Target: GCN5-related N-acetyltransferase 10, chloroplastic (GNAT10), from Arabidopsis thaliana: CASTESLTSLTQNNAAEIELKYLVSQHGWDVRRLNRDDEDEIRRVSLVQAEAFHIPLALFDDFFFMFFQAEVLSALLYKLKNSPPDRYACLVAEQTSETETLSSSSVVGVVDVTAQTESSVLRYFPGVEEYLYVSGLAVSKSQRRKKMASTLLKACDVLCYLWGFKLLALRAYEDDAAARNLYSNAGYSVVETDPLWTSTWIGRKRRVLMSKRFS

Starting antibody Fv, numbered sequentially along each chain: VH: EVQLVESGGGLVQPGGSLRLSCAASGFTFSDYYIHWVRQAPGKGLEWVAYISPSSGYTYYADSVKGRFTISADTSKNTAYLQMNSLRAEDTAVYYCAREWDLPDAFDIWGQGTLVTVSS VL: DIQMTQSPSSLSASVGDRVTITCRASQSISSYLAWYQQKPGKAPKLLIYAASSLQSGVPSRFSGSRSGTDFTLTISSLQPEDFATYYCQQSYSTPYTFGQGTKVEIK

Structure prediction before any mutation:
């Protein structure tokens, strides 16, 4: 398989020369950075994210979804415009193609990776000054449970290595067993759970901080 | 009952061909990856190939690439391994196994079918 | 390709013994490691997935652990039905690879 030979070659080459192509190619998924010059791709990514995180309403749902998607798109554009390329990446997954003619409309999964220095995380890791935060992991409904999410997480590992970070962090809802199993399989361990009073006081679901160290 | 049943093994001469079948029952075939794993007599396990029945994606071990072809017929809930240009070192019990997206492991295996390549 | 080095290749033990089998990956595989049990003439049976998670229907005397690239399968009190060959397997990247196996025999 050409993708396997490419990955082997990439581990021996200058990382800067290869970061604009595929970070991981496995199980029929190719993961790369979002093409910031492709407006159609940016809109497709915002749709994938909006569909994954939208909470449907009984009435006027189409209106509220359009508003939510517009906010998601606006946030994505802001990060793309205002973040250094080695401190933020939107990673996209698409089906492996034997031709190079497929368009940006083939994007079916996404994840954000952002360099952060938040004390709420760093207090658990003496000697660590910054980490990469994984957020916004979203997979199209038709493509769920086909190893796409795990492949996106493997690409986060590659990026962490390429950017020279030693720590990946994320948060998952405590009661989301599927997400927690996904992250645990990927090597993340629970560090901290939100305090009990946050869930009982305002009805908010509790989250767990999970991390993955490299070294 | 969740089950995988292999068939099609037998004796074949070097350079010959054989097609193995892996019939699945008791689960949604297209939700899983189907793998072939072989075991030479008295030896350990060797991964051979897999297919995603829903997408048709395949991947092969280098030792069989170009000689073996894995396929699936979702209407029959069956995966196939077409083995061409067989060599003595291909002699093994061939197992099919399923893999769920999570937990990335082979939770159900078939009973195995013996392939013997001998002159 | 990721090489999985399993040790020991065989061991002899008595019923009731604590048995430990180790498996080392040639590179980081996170927790993408499974343990299988195989008895003569039978297909392998999944025991542990994700390095430490016990498969449904597997006795609690089996446990798995990870330390970096070193993985351990432990049988806390060996039973007569546990005499078998054990394999580790990584599922981090294709091609998936197995350790060479550890045969556990009656002393």
């Amino acid at each position: 398989c050409a993708s396997t030979e490419s990955l082997t070659s990439l581990t021996q080459n200058n990382a800067a020369e290869i970061e604009l192509k595929y970070l991981v190619s496995q199980h029929g998924w190719d993961v790369r950075r979002l093409n910031r010059d492709d407006e159609d791709e940016i809109r497709r990514v915002s749709l994938v994210q909006a569909e994954a995180f939208h909470i449907p309403l009984a009435l006027f749902d189409d209106f509220f979804f359009m508003f939510f998607q517009a906010e998601v798109l606006s946030a994505l554009l802001y990060k793309l415009k205002n973040s250094p390329p080695d401190r933020y990446a939107c990673l996209v997954a698409e089906q492996t193609s034997e031709t190079e003619t497929l368009s940006s409309s083939s994007v079916v999964g996404v994840v954000d990776v952002t360099a952060q220095t938040e004390s709420s995380v760093l207090r658990y890791f003496p000697g660590v000054e910054e980490y990469l935060y994984v957020s916004g992991l979203a997979v199209s409904k038709s493509q769920r449970r086909k190893k796409m999410a795990s492949t996106l997480l493997k690409a986060c590992d590659v990026l962490c290595y390429l950017w020279g970070f030693k720590l990946l962090a994320l948060r998952a809802y405590e009661d989301d067993a599927a997400a927690r199993n996904l992250y645990s399989n990927a090597g993340y361990s629970v560090v901290e759970t939100d305090p009990l009073w946050t869930s009982t006081w305002i009805g908010r679901k509790r989250r767990v901080l999970m991390s993955k160290r490299f070294s | 009952e969740v089950q995988l049943v292999e068939s099609g093994g037998g004796l074949v001469q070097p350079g010959g061909s054989l097609r193995l079948s892996c019939a699945a029952s008791g689960f949604t075939f297209s939700d899983y990856y189907i793998h072939w794993v072989r075991q030479a007599p008295g030896k350990g396990l060797e991964w051979v190939a897999y297919i995603s029945p829903s997408s048709g994606y395949t991947y092969y071990a280098d030792s069989v690439k170009g000689r073996f072809t894995i396929s699936a017929d979702t209407s029959k809930n069956t995966a196939y391994l077409q083995m061409n240009s067989l060599r003595a070192e291909d002699t093994a019990v061939y197992y099919c196994a399923r893999e769920w997206d999570l937990p990335d492991a082979f939770d159900i295996w078939g009973q195995g079918t013996l392939v013997t390549v001998s002159s | 390709d990721i090489q999985m080095t399993q040790s020991p290749s065989s061991l002899s033990a008595s019923v009731g013994d604590r048995v430990t089998i180790t498996c080392r990956a040639s590179q980081s595989i996170s927790s993408y490691l499974a343990w299988y049990q195989q008895k003569p003439g039978k297909a392998p049976k999944l025991l542990i997935y994700a390095a430490s998670s016990l498969q449904s229907g597997v006795p609690s005397r089996f446990s798995g652990s990870r330390s970096g690239t070193d993985f351990t399968l432990t049988i806390s009190s060996l039973q007569p039905e546990d005499f078998a060959t054990y394999y580790c397997q990584q599922s981090y990247s294709t091609p998936y690879t197995f350790g060479q196996g550890t045969k556990v025999e009656i002393k």

The structures and binding effects here are model predictions, so experiments might show something different.

## Mutant 1

What happens on changing light serine 28 to tyrosine?

Result: The mutant is expected to be a far weaker binder than the starting design, which remains the template. Light Ser28 has no steady target contact, yet with tyrosine there the complex cannot be modelled reliably. The contacts do not explain the loss.

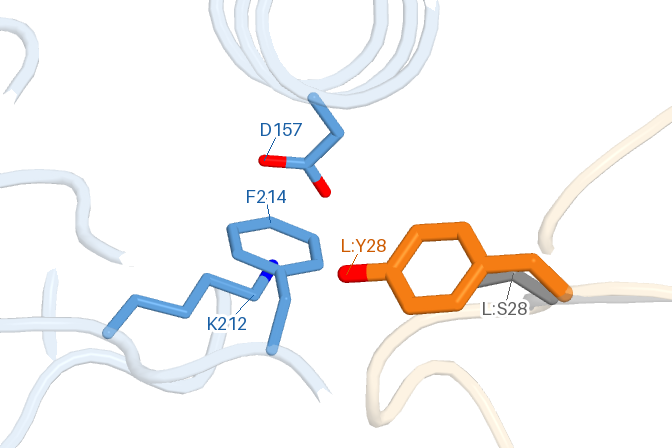
Light serine 28 to tyrosine with target Asp157, Lys212 and Phe214, showing the old side chain in gray, the new in orange and target residues in blue. These views use one predicted model apiece and draw its polar contacts as dashes; the discussion ignores those that don't recur across predictions.

## Mutant 2

How does the template respond to heavy tyrosine 33 to aspartate, heavy tyrosine 50 to arginine, heavy serine 54 to glutamate and light serine 30 to tyrosine?

Result: A much weaker binder is expected, and its placement is uncertain. In the template, both heavy tyrosines lie against target His27, while light Ser30 hydrogen-bonds to target Lys212 and the Ala186 backbone. Disrupting these contacts may be costly, but no single edit can be blamed.

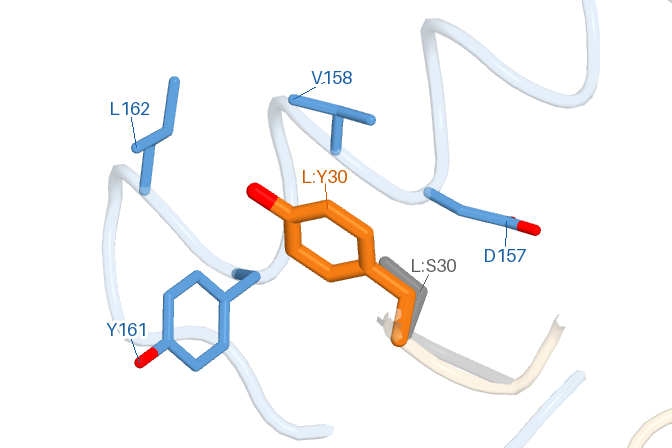
Light serine 30 to tyrosine, with target Asp157, Val158 and Tyr161.

## Mutant 3

What follows from heavy proline 53 to serine, heavy serine 55 to glycine, heavy glycine 56 to serine, heavy tyrosine 59 to serine and light tyrosine 92 to tryptophan?

Result: This is expected to be a far stronger binder, and it becomes the template. Light Trp92 keeps the tyrosine's contacts with target Lys154, spreads onto Asp157, Val158 and Tyr161, and adds a hydrogen bond from its backbone to target Gln26. Of the edited heavy residues, only Ser53 reaches the target, grazing Lys146.

The larger ring plausibly helps by covering more of the target helix. However, the antibody also shifts position, and any of the five edits could contribute.

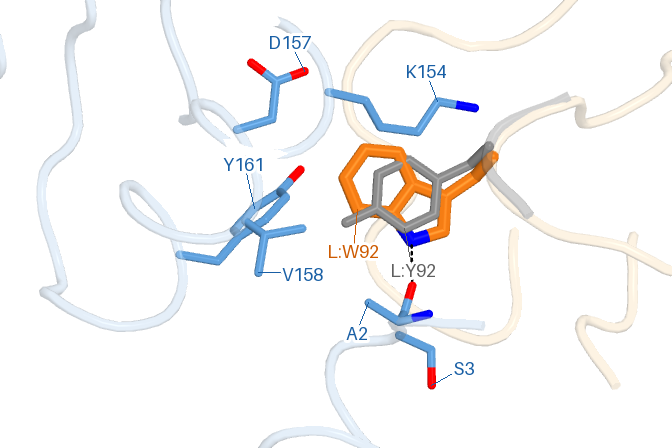
Light tyrosine 92 to tryptophan, with target Lys154, Asp157, Val158 and Tyr161.

## Mutant 4

What about heavy tryptophan 100 to glycine, heavy aspartate 101 to tryptophan and light tyrosine 96 to threonine?

Result: Expected binding is far weaker, with no dependable model of the complex. The original heavy residues hydrogen-bond through their backbones to target Lys147, and light Tyr96 bonds to target Gln26 and His27. A flexible glycine beside a bulky tryptophan may distort the heavy loop, and threonine may be too short to replace tyrosine.

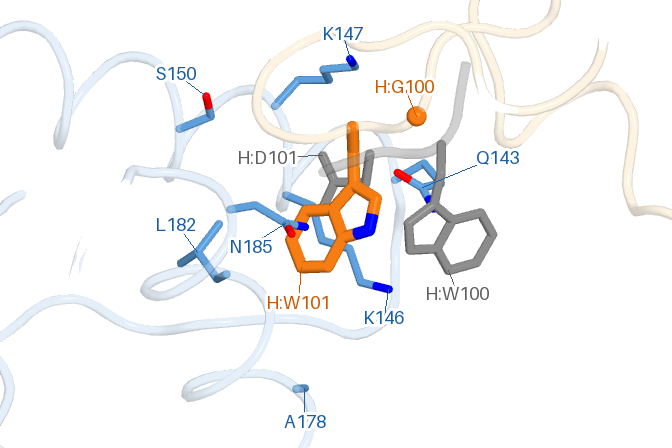
Heavy tryptophan 100 to glycine and aspartate 101 to tryptophan, with target Lys146, Lys147 and Leu182.

## Mutant 5

How do heavy serine 53 to lysine, light serine 31 to tryptophan and light tryptophan 92 to glutamate fare together?

Result: They are expected to make a much weaker binder, whose position is unresolved. Light Ser31 gives up the hydroxyl that bonds to target Ala186 and Lys212. Charge repulsion may matter too, since light position 92 lies by target Asp157 and heavy position 53 by target Lys146.

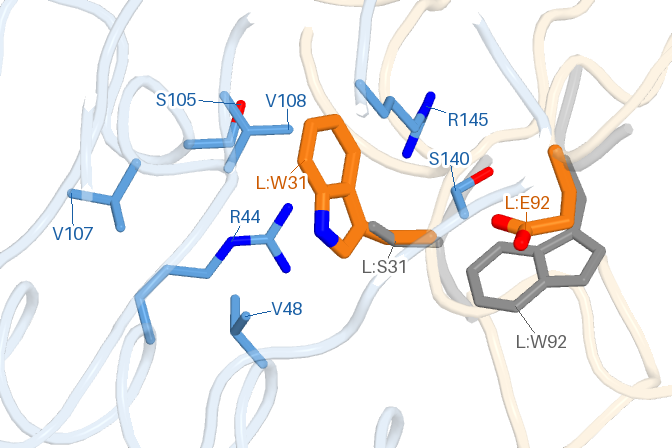
Light tryptophan 92 to glutamate and serine 31 to tryptophan, with target Arg44, Val48 and Arg145.

## Mutant 6

What comes of heavy aspartate 31 to glutamate, heavy serine 59 to aspartate, heavy aspartate 104 to glutamate and light alanine 34 to asparagine?

Result: A stronger binder is expected, and all four edits enter the template. Heavy Glu31 gains a salt bridge to target Arg145. Heavy Glu104 keeps the bridges to target Lys147 and Lys154 and adds a hydrogen bond to Ser150. The other two positions make no steady contact. Glutamate's extra carbon may help it reach partners on this basic surface, though no edit is tested alone.

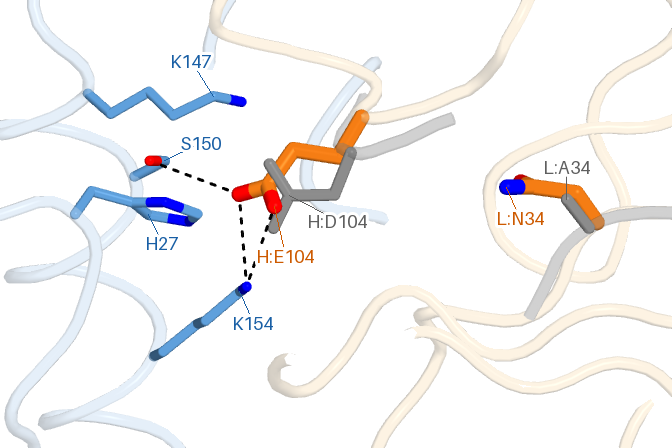
Heavy aspartate 104 to glutamate and light alanine 34 to asparagine, with target Lys147, Ser150 and Lys154.

## Mutant 7

Where do heavy serine 52 to aspartate, light serine 31 to threonine and light tyrosine 32 to tryptophan lead?

Result: Predicted binding is about the same, so the template stays. Light Thr31 preserves serine's hydrogen bonds. Light Trp32 reaches beyond target Lys154 to Ser150 and Ala186, and bonds to Asp157. Meanwhile heavy Asp101 and Leu102 lose hydrogen bonds, perhaps offsetting those gains.

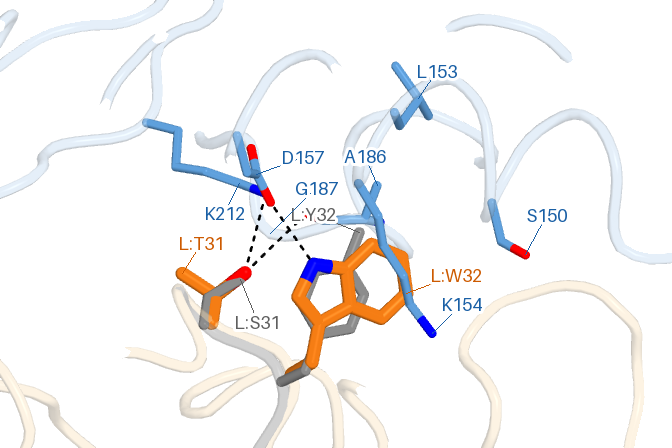
Light tyrosine 32 to tryptophan and serine 31 to threonine, with target Lys154, Asp157, Ala186 and Lys212.

## Mutant 8

What if light tyrosine 32 to tryptophan comes with heavy leucine 102 to methionine and light serine 28 to threonine?

Result: The mutant is expected to be a comparable binder and is not kept. Heavy Met102 retains leucine's target neighbours and extends to Ala149 and Leu153, while light Trp32 again broadens its contacts. Light Thr28, however, loses serine's contact with target Tyr161 and only brushes Leu7.

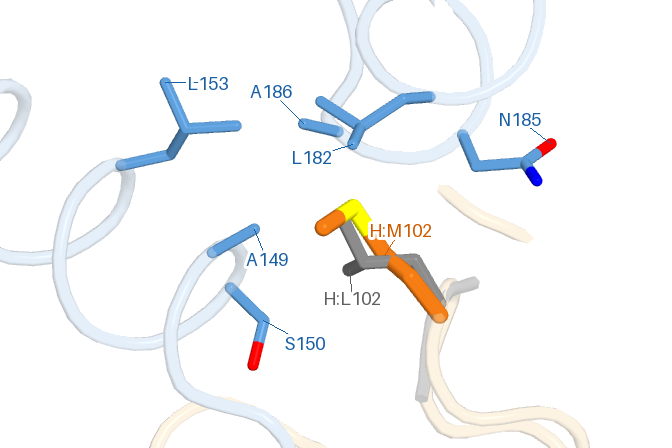
Heavy leucine 102 to methionine, with target Ala149, Leu153 and Leu182.

## Mutant 9

What is the effect of heavy glutamate 31 to aspartate with light tyrosine 32 to phenylalanine?

Result: Little change in binding is expected, and the template stands. Light Phe32 still rests against target Lys154, suggesting that the tyrosine hydroxyl is dispensable. Heavy Asp31 loses the salt bridge to target Arg145, so that bridge may contribute little.

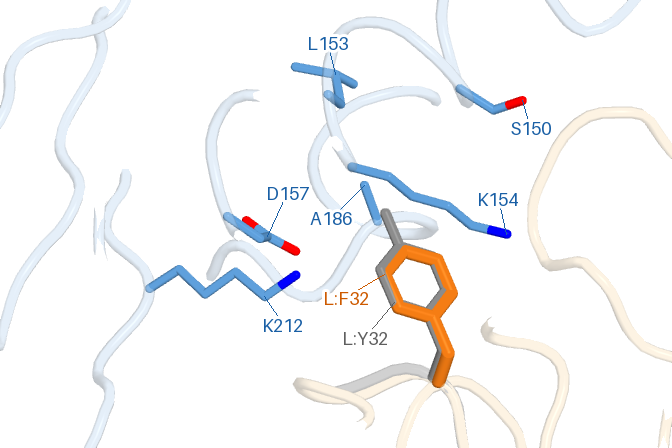
Light tyrosine 32 to phenylalanine, with target Ser150, Lys154 and Asp157.

## Mutant 10

What does heavy serine 52 to aspartate do alone?

Result: It leaves predicted binding essentially unchanged and is dropped. Neither residue makes steady contact with the target, so the added charge apparently finds no partner.

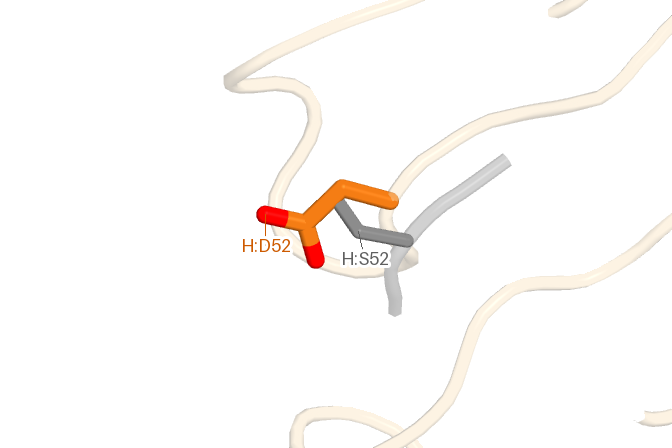
Heavy serine 52 to aspartate, with no target residue close enough to draw.

## Mutant 11

How does heavy glutamate 31 to aspartate fare alongside light serine 31 to aspartate?

Result: The pair is expected to give a weaker binder. Heavy Asp31 keeps the bridge to target Arg145 this time, but light Asp31 loses serine's hydrogen bonds to target Lys212 and the Ala186 backbone. Since mutant 9 tolerates the heavy edit, the light edit is the likelier cause. Unlike a hydroxyl, a carboxylate cannot donate a hydrogen bond to a backbone carbonyl.

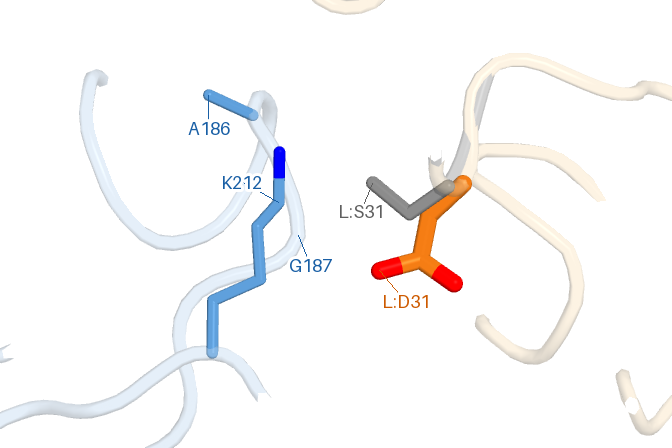
Light serine 31 to aspartate, with target Ala186, Gly187 and Lys212.

## Mutant 12

What happens with heavy aspartate 59 to tyrosine, heavy leucine 102 to methionine and light tyrosine 32 to tryptophan?

Result: The mutant is expected to be a slightly stronger binder and becomes the template. Flexible, nonpolar heavy Met102 adds contacts with target Ala149 and Leu153, and light Trp32 hydrogen-bonds to target Asp157, although heavy Glu104 loses its bridge to target Lys147.

Both new side chains appear in mutant 8 without a net gain. The difference may lie in keeping light Ser28 or restoring heavy Tyr59, though the latter has no steady target contact.

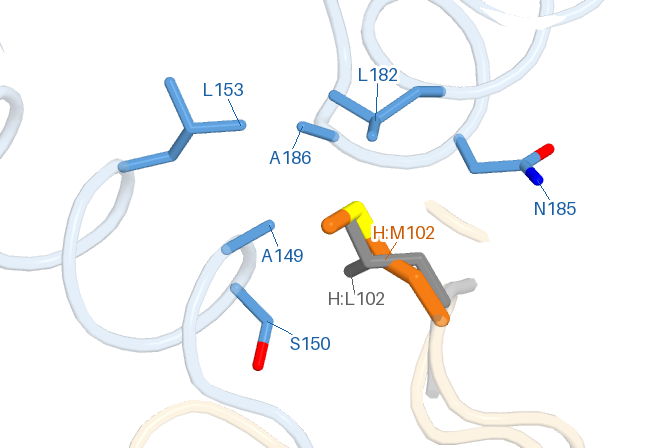
Heavy leucine 102 to methionine, with target Ala149, Leu153, Leu182 and Ala186.

## Mutant 13

What do heavy tyrosine 57 to glutamine and heavy aspartate 101 to tryptophan bring?

Result: A weaker binder is expected. Heavy Gln57 trades the ring's contact with target His27 and Gly28 for a hydrogen bond to the His27 backbone. Heavy Trp101 meets target Lys146, Ala149 and Leu182 but loses aspartate's hydrogen bonds with Lys147. Either exchange could be responsible.

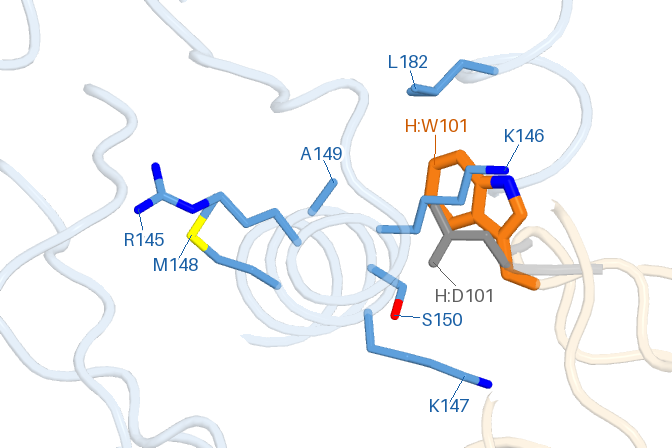
Heavy aspartate 101 to tryptophan, with target Lys146, Lys147, Ala149 and Leu182.

## Mutant 14

How does the template take heavy glutamate 104 to tyrosine with light serine 91 to aspartate?

Result: This is expected to be a far weaker binder, and it cannot be placed with confidence. In the template, heavy Glu104 forms a salt bridge with target Lys154, which also bonds to the backbone of light Ser91. Tyrosine removes the charge and may crowd this junction, and the new aspartate apparently does not compensate.

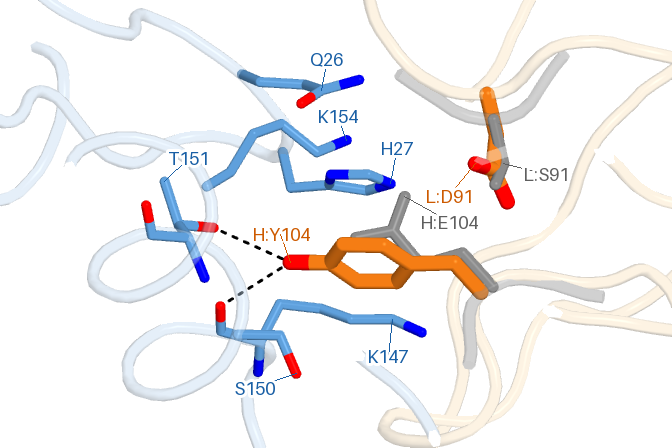
Heavy glutamate 104 to tyrosine and light serine 91 to aspartate, with target His27, Ser150 and Lys154.

## What the target wants

The best design is mutant 12, expected to be a far stronger binder than the start: VH: EVQLVESGGGLVQPGGSLRLSCAASGFTFSEYYIHWVRQAPGKGLEWVAYISSSGSYTYYADSVKGRFTISADTSKNTAYLQMNSLRAEDTAVYYCAREWDMPEAFDIWGQGTLVTVSS VL: DIQMTQSPSSLSASVGDRVTITCRASQSISSWLNWYQQKPGKAPKLLIYAASSLQSGVPSRFSGSRSGTDFTLTISSLQPEDFATYYCQQSWSTPYTFGQGTKVEIK

It carries heavy Glu31, Ser53, Gly55, Ser56, Met102 and Glu104, and light Trp32, Asn34 and Trp92. Heavy position 59 is back to tyrosine.

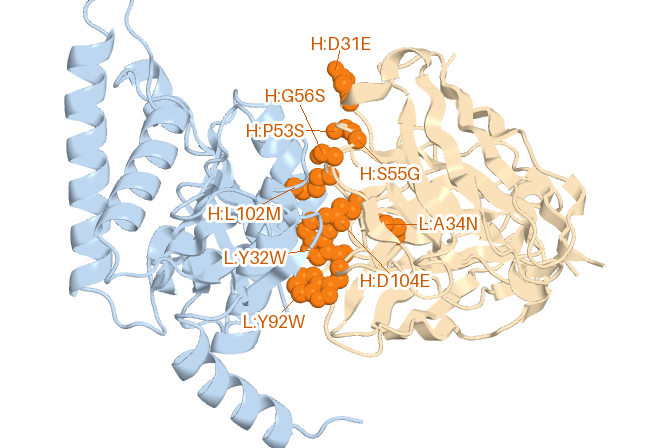
The final complex, with the target pale blue, the binder pale orange and side chains that differ from the start as orange spheres.

The predictions favor a large aromatic at light 92, against the target helix bearing Lys154 and Val158. Tryptophan there accompanies the largest gain. They also favor acidic residues at heavy 99, 101 and 104, facing target Arg145, Lys147 and Lys154, and tyrosines at heavy 33, 50 and 57, along the target's Lys146 and His27 loops. Small hydroxyl side chains suit light 30 and 31 near target Lys212. Heavy Met102 and light Trp32 widen the interface, with at most a slight predicted benefit.

The changes to avoid, mostly inferred from combined edits, are bulky rings at light 28, 30 and 31 or heavy 101 and 104, acids at light 31 or 92, and charged replacements for heavy Tyr33 and Tyr50.